Substitutions in an antibody against ribosomal protein uL29

Our target was the bacterial large ribosomal subunit protein uL29.

Target sequence: MKMHEINELSLDELKLQLEDTKEELANLRYQKALGQLNNPLRLRIVRREIARLNTVFHEYEIGIRKRPGEVQEEK

Starting antibody Fv, numbered sequentially along each chain: VH: EVQLVESGGGLVQPGRSLRLSCAASGFTVSSYGMHWARQVPGKGLEWVSGISPFEGITEYADSVKGRFAMSRDNAKNSLYLEMNSLRTEDTALYYCAKGRPTLLAIRYGGMDVWGQGTTVTVSS VL: DIQMTQSPSSLSASVGDRVTITCRASQSIKGYLSWYQQKPGKAPKLLINSASSLLSGVPPWFSGSGSGTDFTLTISSLQPEDFATYYCQQYKNTPLTFGQGTKVEIK

The two are predicted to dock like this:
């Protein structure tokens, strides 16, 4: 997911999806441990996506990140 | 401006085939989950099919599975719905819709952009 | 398949009324629920995604709540432009499924 796509979603939308993405990572790690992982590239990509979003959430928490033009589009 | 324009609807006899097109502008169709939905006039909405972002995995409602085939042409930034073995109950206004962005584990988002629809009538 | 049941099927209300529409899923969809507004002769318009997230340009008197199986769309003060049919949709699992719709009419 590109940064401009992340900015389209609300924090609540991102949090919901991040929790399911973490569940997929856990499942992929379990498959890898059993020797049943069919797509090892997906494991790497999912890990990177989680790390990127955790960084974005931290930036919002400490106030160094705001979405461009978001003030008028917030409810 | 993000826009979707459906075409290819018309009157066909039961058992025949029809191909719907959806031209997208203002975004890249392969980057989002994309959908076909339909509505009988005066009735509710029914999801027909979807295609996942990037990988292009197609999925179908049970009522059309095996008869309809959804595809996307990235070069033309367009979607298609091949409708085979048409039945009278397939008569509806057909919409093309764009999903909101999602993380990779999530195949589809809510449908944030809709076309105006194209009418398919299946009648003897 | 996940069935979505909306209640009520229709309602009559006056401008300024608080309107509540409910949507029930046959199994948990977590927060993967959207609400749409549709006016006659128009395509549906997405109002709310992820159960509670208002889209840009949606009036602030709309709100959504719920998680799991039970969801609510609330119109806190109904305006003349809000007379329409409203649909919920789950997007947790395929096939994606809509509720049957709720028609909001002027009293």
């Amino acid at each position: 997911m590109k940064m401009h796509e992340i900015n389209e979603l609300s924090l609540d939308e991102l949090k919901l999806q991040l929790e399911d993405t973490k569940e997929e990572l856990a499942n992929l790690r379990y498959q890898k441990a059993l020797g049943q992982l069919n797509n090892p590239l997906r494991l790497r990509i999912v890990r990177r996506e989680i790390a990127r979003l955790n960084t974005v959430f931290h930036e919002y928490e400490i106030g160094i990140r705001k979405r461009p033009g978001e003030v008028q589009e917030e409810k | 401006e993000v826009q979707l324009v459906e075409s290819g609807g018309g009157l066909v006899q039961p058992g025949r085939s029809l191909r719907l097109s959806c031209a997208a502008s203002g975004f890249t169709v392969s980057s989002y989950g994309m959908h076909w939905a339909r509505q009988v006039p005066g009735k509710g909405l029914e999801w027909v099919s979807g295609i996942s972002p990037f990988e292009g995995i197609t999925e179908y409602a049970d009522s059309v599975k095996g008869r309809f085939a959804m595809s996307r042409d990235n070069a033309k930034n367009s979607l298609y719905l091949e409708m085979n073995s048409l039945r009278t109950e397939d008569t509806a206004l057909y919409y093309c819709a764009k999903g909101r962005p999602t993380l990779l584990a999530i195949r589809y988002g809510g449908m944030d952009v809709w076309g105006q629809g194209t009418t398919v009538t299946v009648s003897s | 398949d996940i069935q979505m049941t909306q209640s009520p099927s229709s309602l009559s209300a006056s401008v300024g009324d608080r309107v509540t529409i409910t949507c029930r899923a046959s199994q948990s969809i977590k927060g993967y629920l959207s609400w749409y507004q549709q006016k006659p002769g128009k395509a549906p318009k997405l109002l709310i995604n992820s159960a509670s997230s208002l889209l840009s340009g949606v009036p602030p008197w709309f709100s959504g709540s719920g998680s799991g199986t039970d969801f609510t769309l609330t119109i806190s003060s109904l305006q003349p432009e809000d007379f329409a049919t409203y649909y919920c949709q789950q997007y947790k699992n395929t096939p994606l499924t809509f509720g049957q719709g709720t028609k909001v009419e002027i009293k």

All the structures and binding effects here were inferred by computation, not observed in experiments.

We began with light-chain S50L, at a serine that rested against target E13. Following this substitution, predicted binding was reduced. The leucine also reached target L16, but heavy-chain T102, L104 and A105 each lost a contact, suggesting that its bulk nudged the antibody out of position.

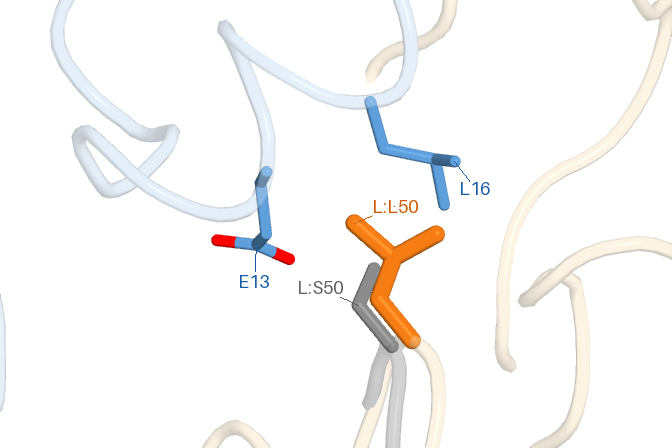
Light-chain S50L near target E13 and L16, with the old side chain gray, the new one orange and target residues blue. Only one of the repeated predictions is pictured each time, with dashes for its possible hydrogen bonds; the text counts only contacts that most of the models share.

Next we assessed heavy-chain Y32I with L103F. The tyrosine had grazed target H4, E5 and E8, while the leucine sat among M1, Q17, L18, E49 and L53. The variant was predicted to perform like the parent, our best design so far. Isoleucine made no lasting contact, and phenylalanine traded target L18 for I6 and L14, so this pocket apparently accepted another hydrophobic shape.

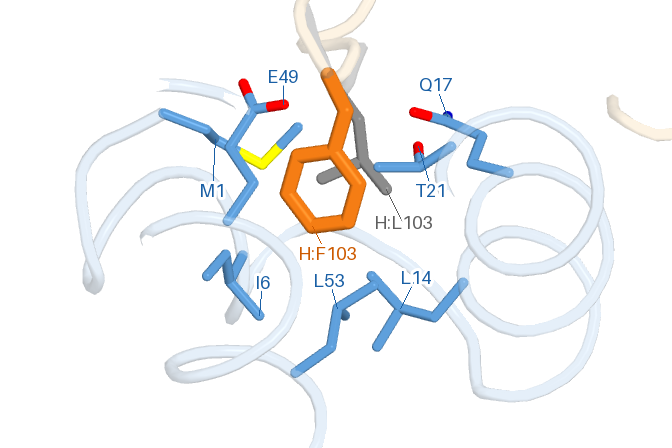
Heavy-chain L103F among target M1, I6, L14, Q17 and L53.

Heavy-chain D112W replaced an aspartate lying near the like charge of target E8. Here the substitution lowered predicted binding sharply, and no reliable bound arrangement emerged. Tryptophan may have disturbed the base of CDR-H3, though there were no contacts to confirm that.

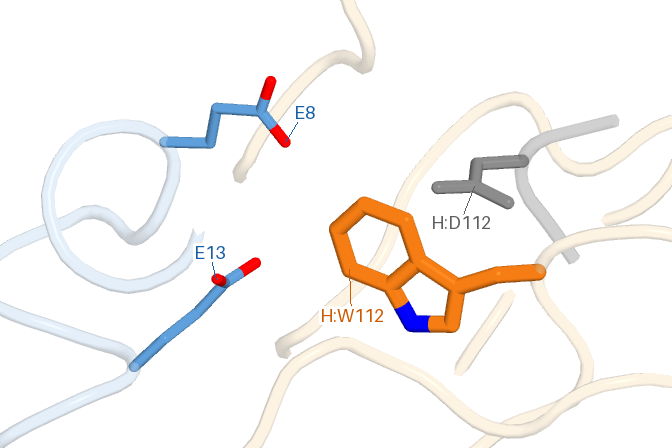
Heavy-chain D112W with target E8 and E13.

Heavy-chain L103I revisited the pocket by target M1 and L53, alongside light-chain N93D, at a residue with no stable target contact. Applied together, they yielded a binder predicted to match the parent. Isoleucine kept most of the pocket contacts and the aspartate stayed unengaged, which probably explains the tie.

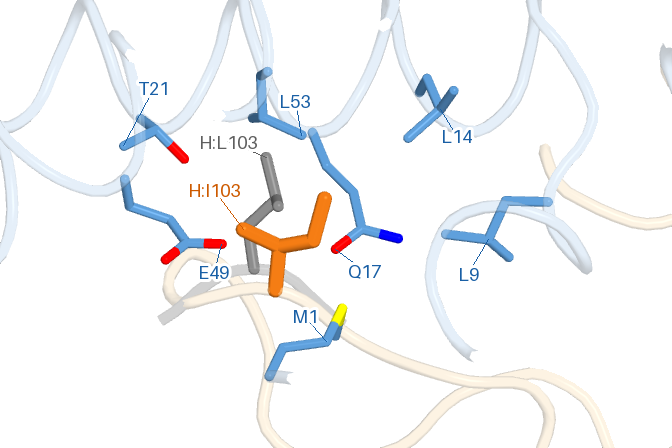
Heavy-chain L103I among target M1, Q17, E49 and L53.

Heavy-chain R100K and L103Q changed that same leucine and an arginine that touched target L9, hydrogen-bonded to the E8 backbone and formed a salt bridge with E13. Predicted affinity was compromised. Lysine preserved the arginine's contacts, and glutamine added a hydrogen bond to target E49. Burying a polar amide may have cost more than that bond returned, but neither substitution was tested alone.

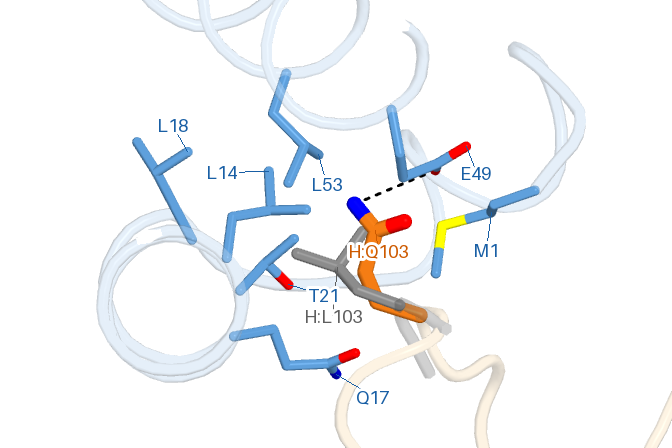
Heavy-chain L103Q among target M1, Q17, E49 and L53.

Then came heavy-chain Y32R and T102V, where the tyrosine had skimmed target H4, E5 and E8 and the threonine lay against Q17. Following these substitutions, predicted binding was enhanced, and both were carried forward. Arginine formed a salt bridge with target E5, while valine stayed against Q17. Charge pairing on this acidic patch was the likelier reason, although the valine may have contributed.

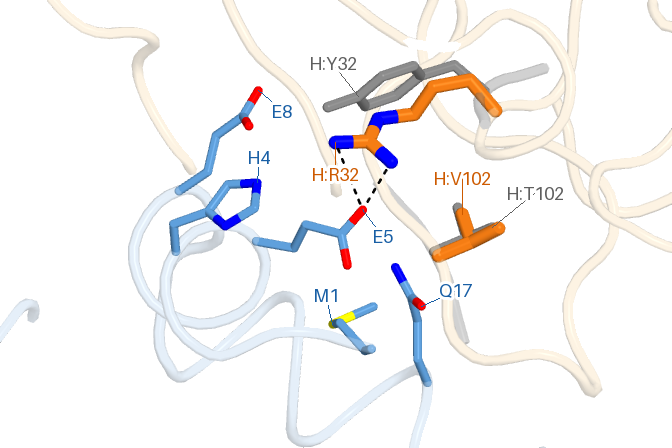
Heavy-chain Y32R and T102V with target H4, E5, E8 and Q17.

On this new parent we assessed light-chain S52T, at a serine that only brushed target D12. The variant was predicted to do about as well as the parent. Threonine's contact was equally faint, presumably too faint to matter.

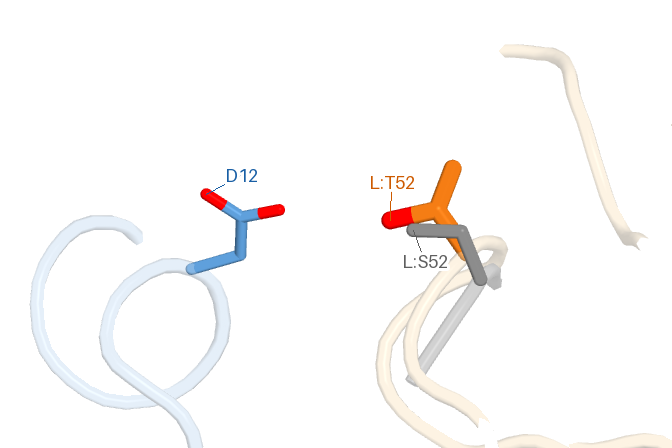
Light-chain S52T near target D12.

Light-chain N49K altered a framework asparagine that hydrogen-bonded to target E13. Here the substitution lowered computed binding. Lysine made a salt bridge with E13, but heavy-chain R100 lost contact with target L9, and hydrogen bonds to target S10 and R42 disappeared. Since R100 already paired with that glutamate, a second long cation may have crowded the site.

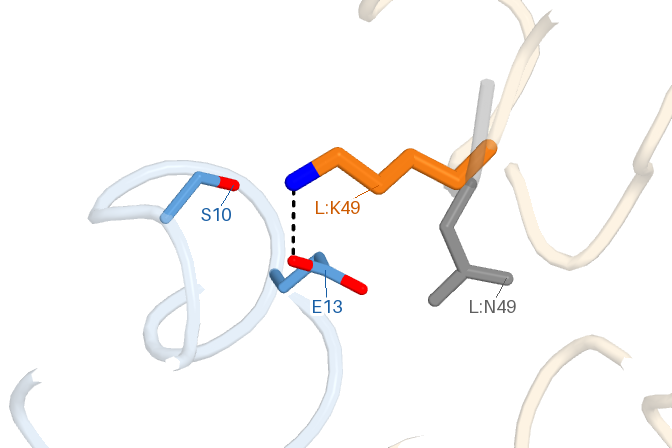
Light-chain N49K with target S10 and E13.

Heavy-chain L103Y and light-chain S50H replaced the pocket leucine and the serine beside target E13. Applied to the parent, they yielded a looser predicted binder. Both rings made hydrogen bonds to the target's backbone, tyrosine at E49 and I50 and histidine at D12 and E13. However, heavy-chain R100 lost its salt bridge to target E13, so the new bonds may have displaced a more valuable interaction.

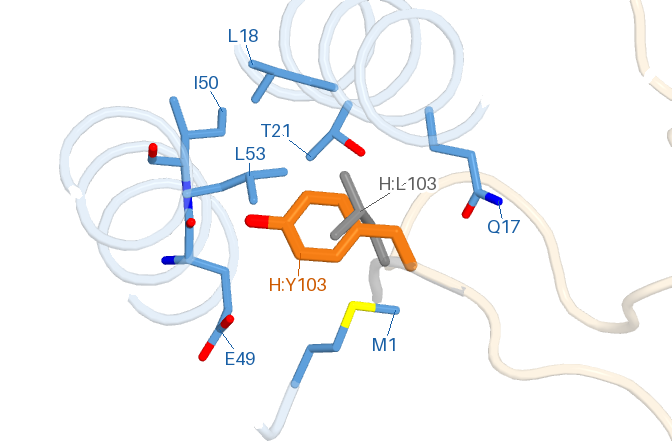
Heavy-chain L103Y among target M1, Q17, E49, I50 and L53.

Heavy-chain R32G and light-chain N49H changed the arginine paired with target E5 and the asparagine bonded to E13. Modelled affinity for this pair was weaker. Histidine retained the hydrogen bond, whereas glycine had no sustained contact. The missing salt bridge was a plausible cause, though the histidine could have shared the blame.

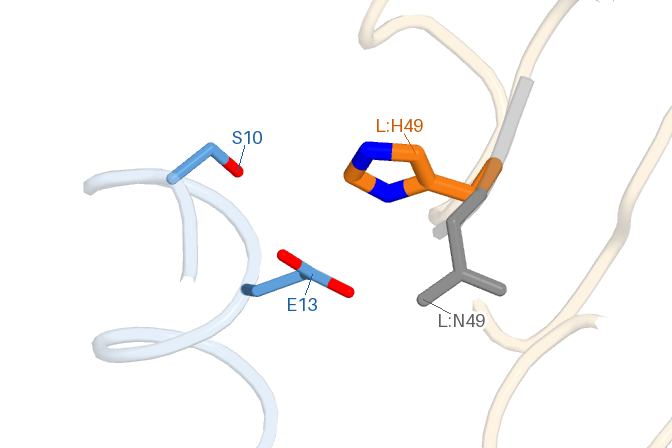
Light-chain N49H with target S10 and E13.

Heavy-chain R100H and P101L changed neighbours that between them held target E5, E8, L9 and E13. Following these substitutions, predicted binding was greatly reduced. Histidine hardly reached E8 and lost the E13 salt bridge, while leucine kept the proline's contacts and added target M1. Losing the charge, the proline's rigidity, or both could account for the drop.

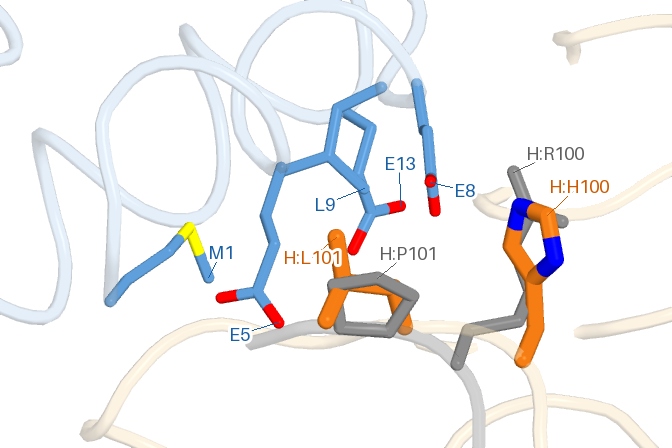
Heavy-chain R100H and P101L with target M1, E5, E8, L9 and E13.

We also assessed heavy-chain P101L with light-chain N49S, replacing the proline against target E5, E8 and L9 and the asparagine against E13. The variant was predicted to fall far short of the parent and could not be placed reliably on the target. Proline restricts the backbone, so its removal may have loosened CDR-H3, but the serine's share was unknown.

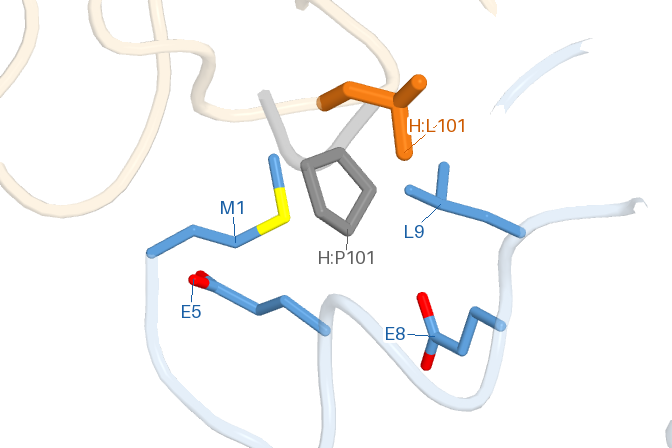
Heavy-chain P101L with target M1, E5, E8 and L9.

Heavy-chain I106W replaced a CDR-H3 isoleucine that leaned on target Q17. Here the substitution raised predicted binding, and it joined the parent. Tryptophan lay against target E24, R42, I45 and V46 and hydrogen-bonded to E24. The loop resettled, giving up some contacts while heavy-chain L103 and L104 reached target T21 and the heavy-chain P101 backbone bonded to target Q17. The indole probably suited this mixed surface by offering both a broad nonpolar face and a hydrogen-bond donor.

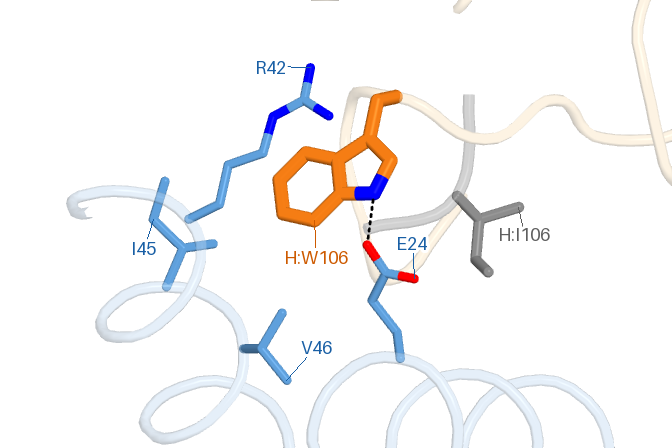
Heavy-chain I106W with target E24, R42, I45 and V46, the old binder overlaid on the new pose.

Light-chain S52T then came up again, with the serine still just grazing target D12. Applied to the updated parent, it yielded a binder of equivalent predicted strength. Threonine again seemed too peripheral to add anything.

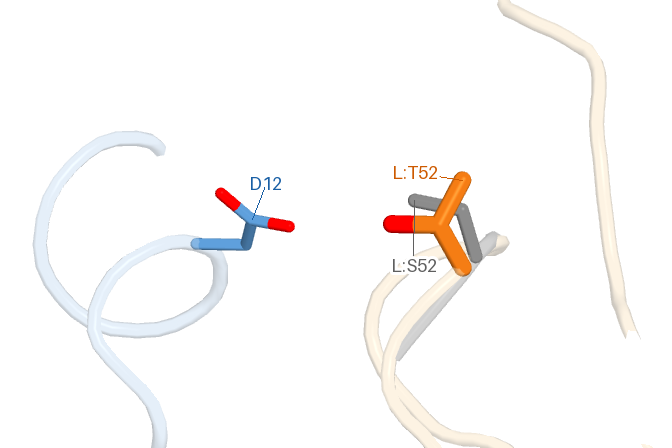
Light-chain S52T beside target D12.

Light-chain Y32F removed the hydroxyl from a CDR-L1 tyrosine that lay on target L16 and D20 and hydrogen-bonded to the L16 backbone. Predicted affinity improved, and the substitution was kept. Phenylalanine held the same packing without the hydrogen bond, so the contacts alone did not explain the gain. Perhaps stripping water from the hydroxyl had cost more than its bond repaid.

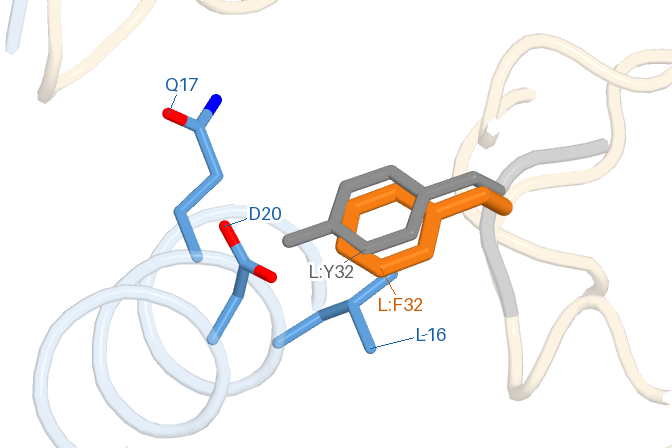
Light-chain Y32F with target L16, Q17 and D20.

Heavy-chain P101L and L104Y replaced the proline contacting target E5, E8, L9 and Q17 and a leucine resting on T21, E24 and V46. Following these substitutions, computed binding fell steeply. The new leucine only skimmed L9 and Q17, and tyrosine bonded to the T21 backbone but lost E24 and V46. The loop had probably lost its fit, through either change or both.

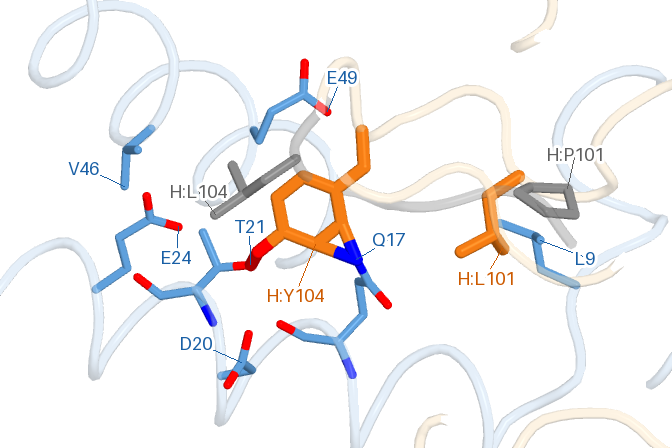
Heavy-chain P101L and L104Y with target L9, Q17, T21, E24 and V46.

We assessed light-chain S52Y, putting a ring in place of the serine at the fringe of target D12. The variant was expected to bind much like the parent. Tyrosine found no steady partner and presumably faced solvent.

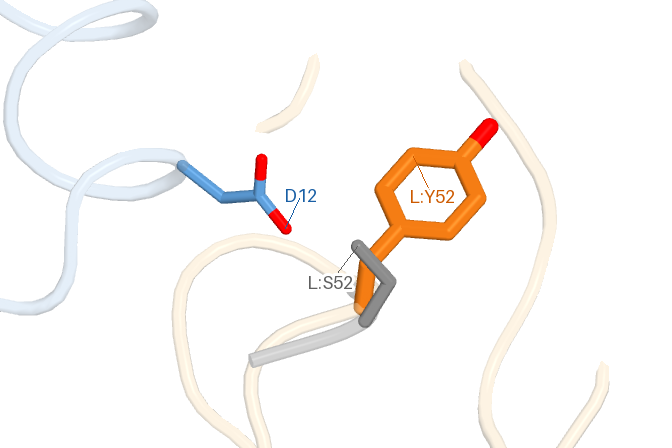
Light-chain S52Y near target D12.

Light-chain S52A trimmed that same serine near target D12. Here the substitution kept predicted binding steady, and the parent stayed unchanged. Alanine made no persistent contact, again suggesting that this position contributed little.

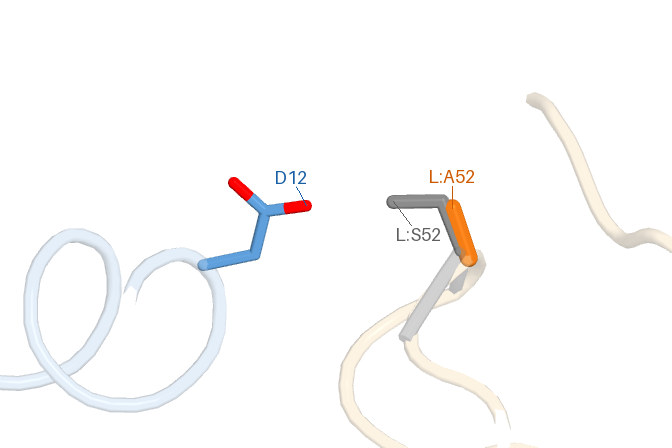
Light-chain S52A near target D12.

The best design overall carried heavy-chain Y32R, T102V and I106W with light-chain Y32F. It was predicted to bind far better than the starting antibody, with a confidently modelled interface.

Final sequence: VH: EVQLVESGGGLVQPGRSLRLSCAASGFTVSSRGMHWARQVPGKGLEWVSGISPFEGITEYADSVKGRFAMSRDNAKNSLYLEMNSLRTEDTALYYCAKGRPVLLAWRYGGMDVWGQGTTVTVSS VL: DIQMTQSPSSLSASVGDRVTITCRASQSIKGFLSWYQQKPGKAPKLLINSASSLLSGVPPWFSGSGSGTDFTLTISSLQPEDFATYYCQQYKNTPLTFGQGTKVEIK

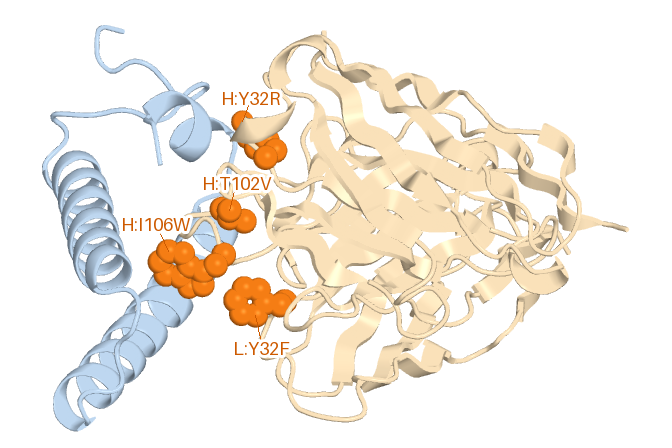
The whole final complex, with the target pale blue, the binder pale orange and side chains that differ from the start as orange spheres.

So what did this target want from a binder? The predictions favored positive charges spread along its acidic surface. In the final model, heavy-chain R32 paired with target E5 and E8, heavy-chain K98 with E8, heavy-chain R100 with E13, heavy-chain R107 with D20 and E24, and light-chain K30 with E23. They also favored a largely nonpolar stretch of CDR-H3, with proline at heavy-chain 101, a hydrophobic side chain at 103, leucine at 104 and tryptophan at 106. On the light chain they preferred phenylalanine at 32 and the compact N49 and S50 around target E13, while light-chain position 52 tolerated everything tried.

The predictions argued against tryptophan at heavy-chain 112, lysine at light-chain 49 and added bulk at light-chain 50. On the evidence of paired substitutions only, they also discouraged replacing heavy-chain R100 or P101, or putting a polar group at heavy-chain 103. An extra hydrogen bond or salt bridge was no guarantee of better predicted binding, since several variants gained one while losing contacts elsewhere and fell behind the parent.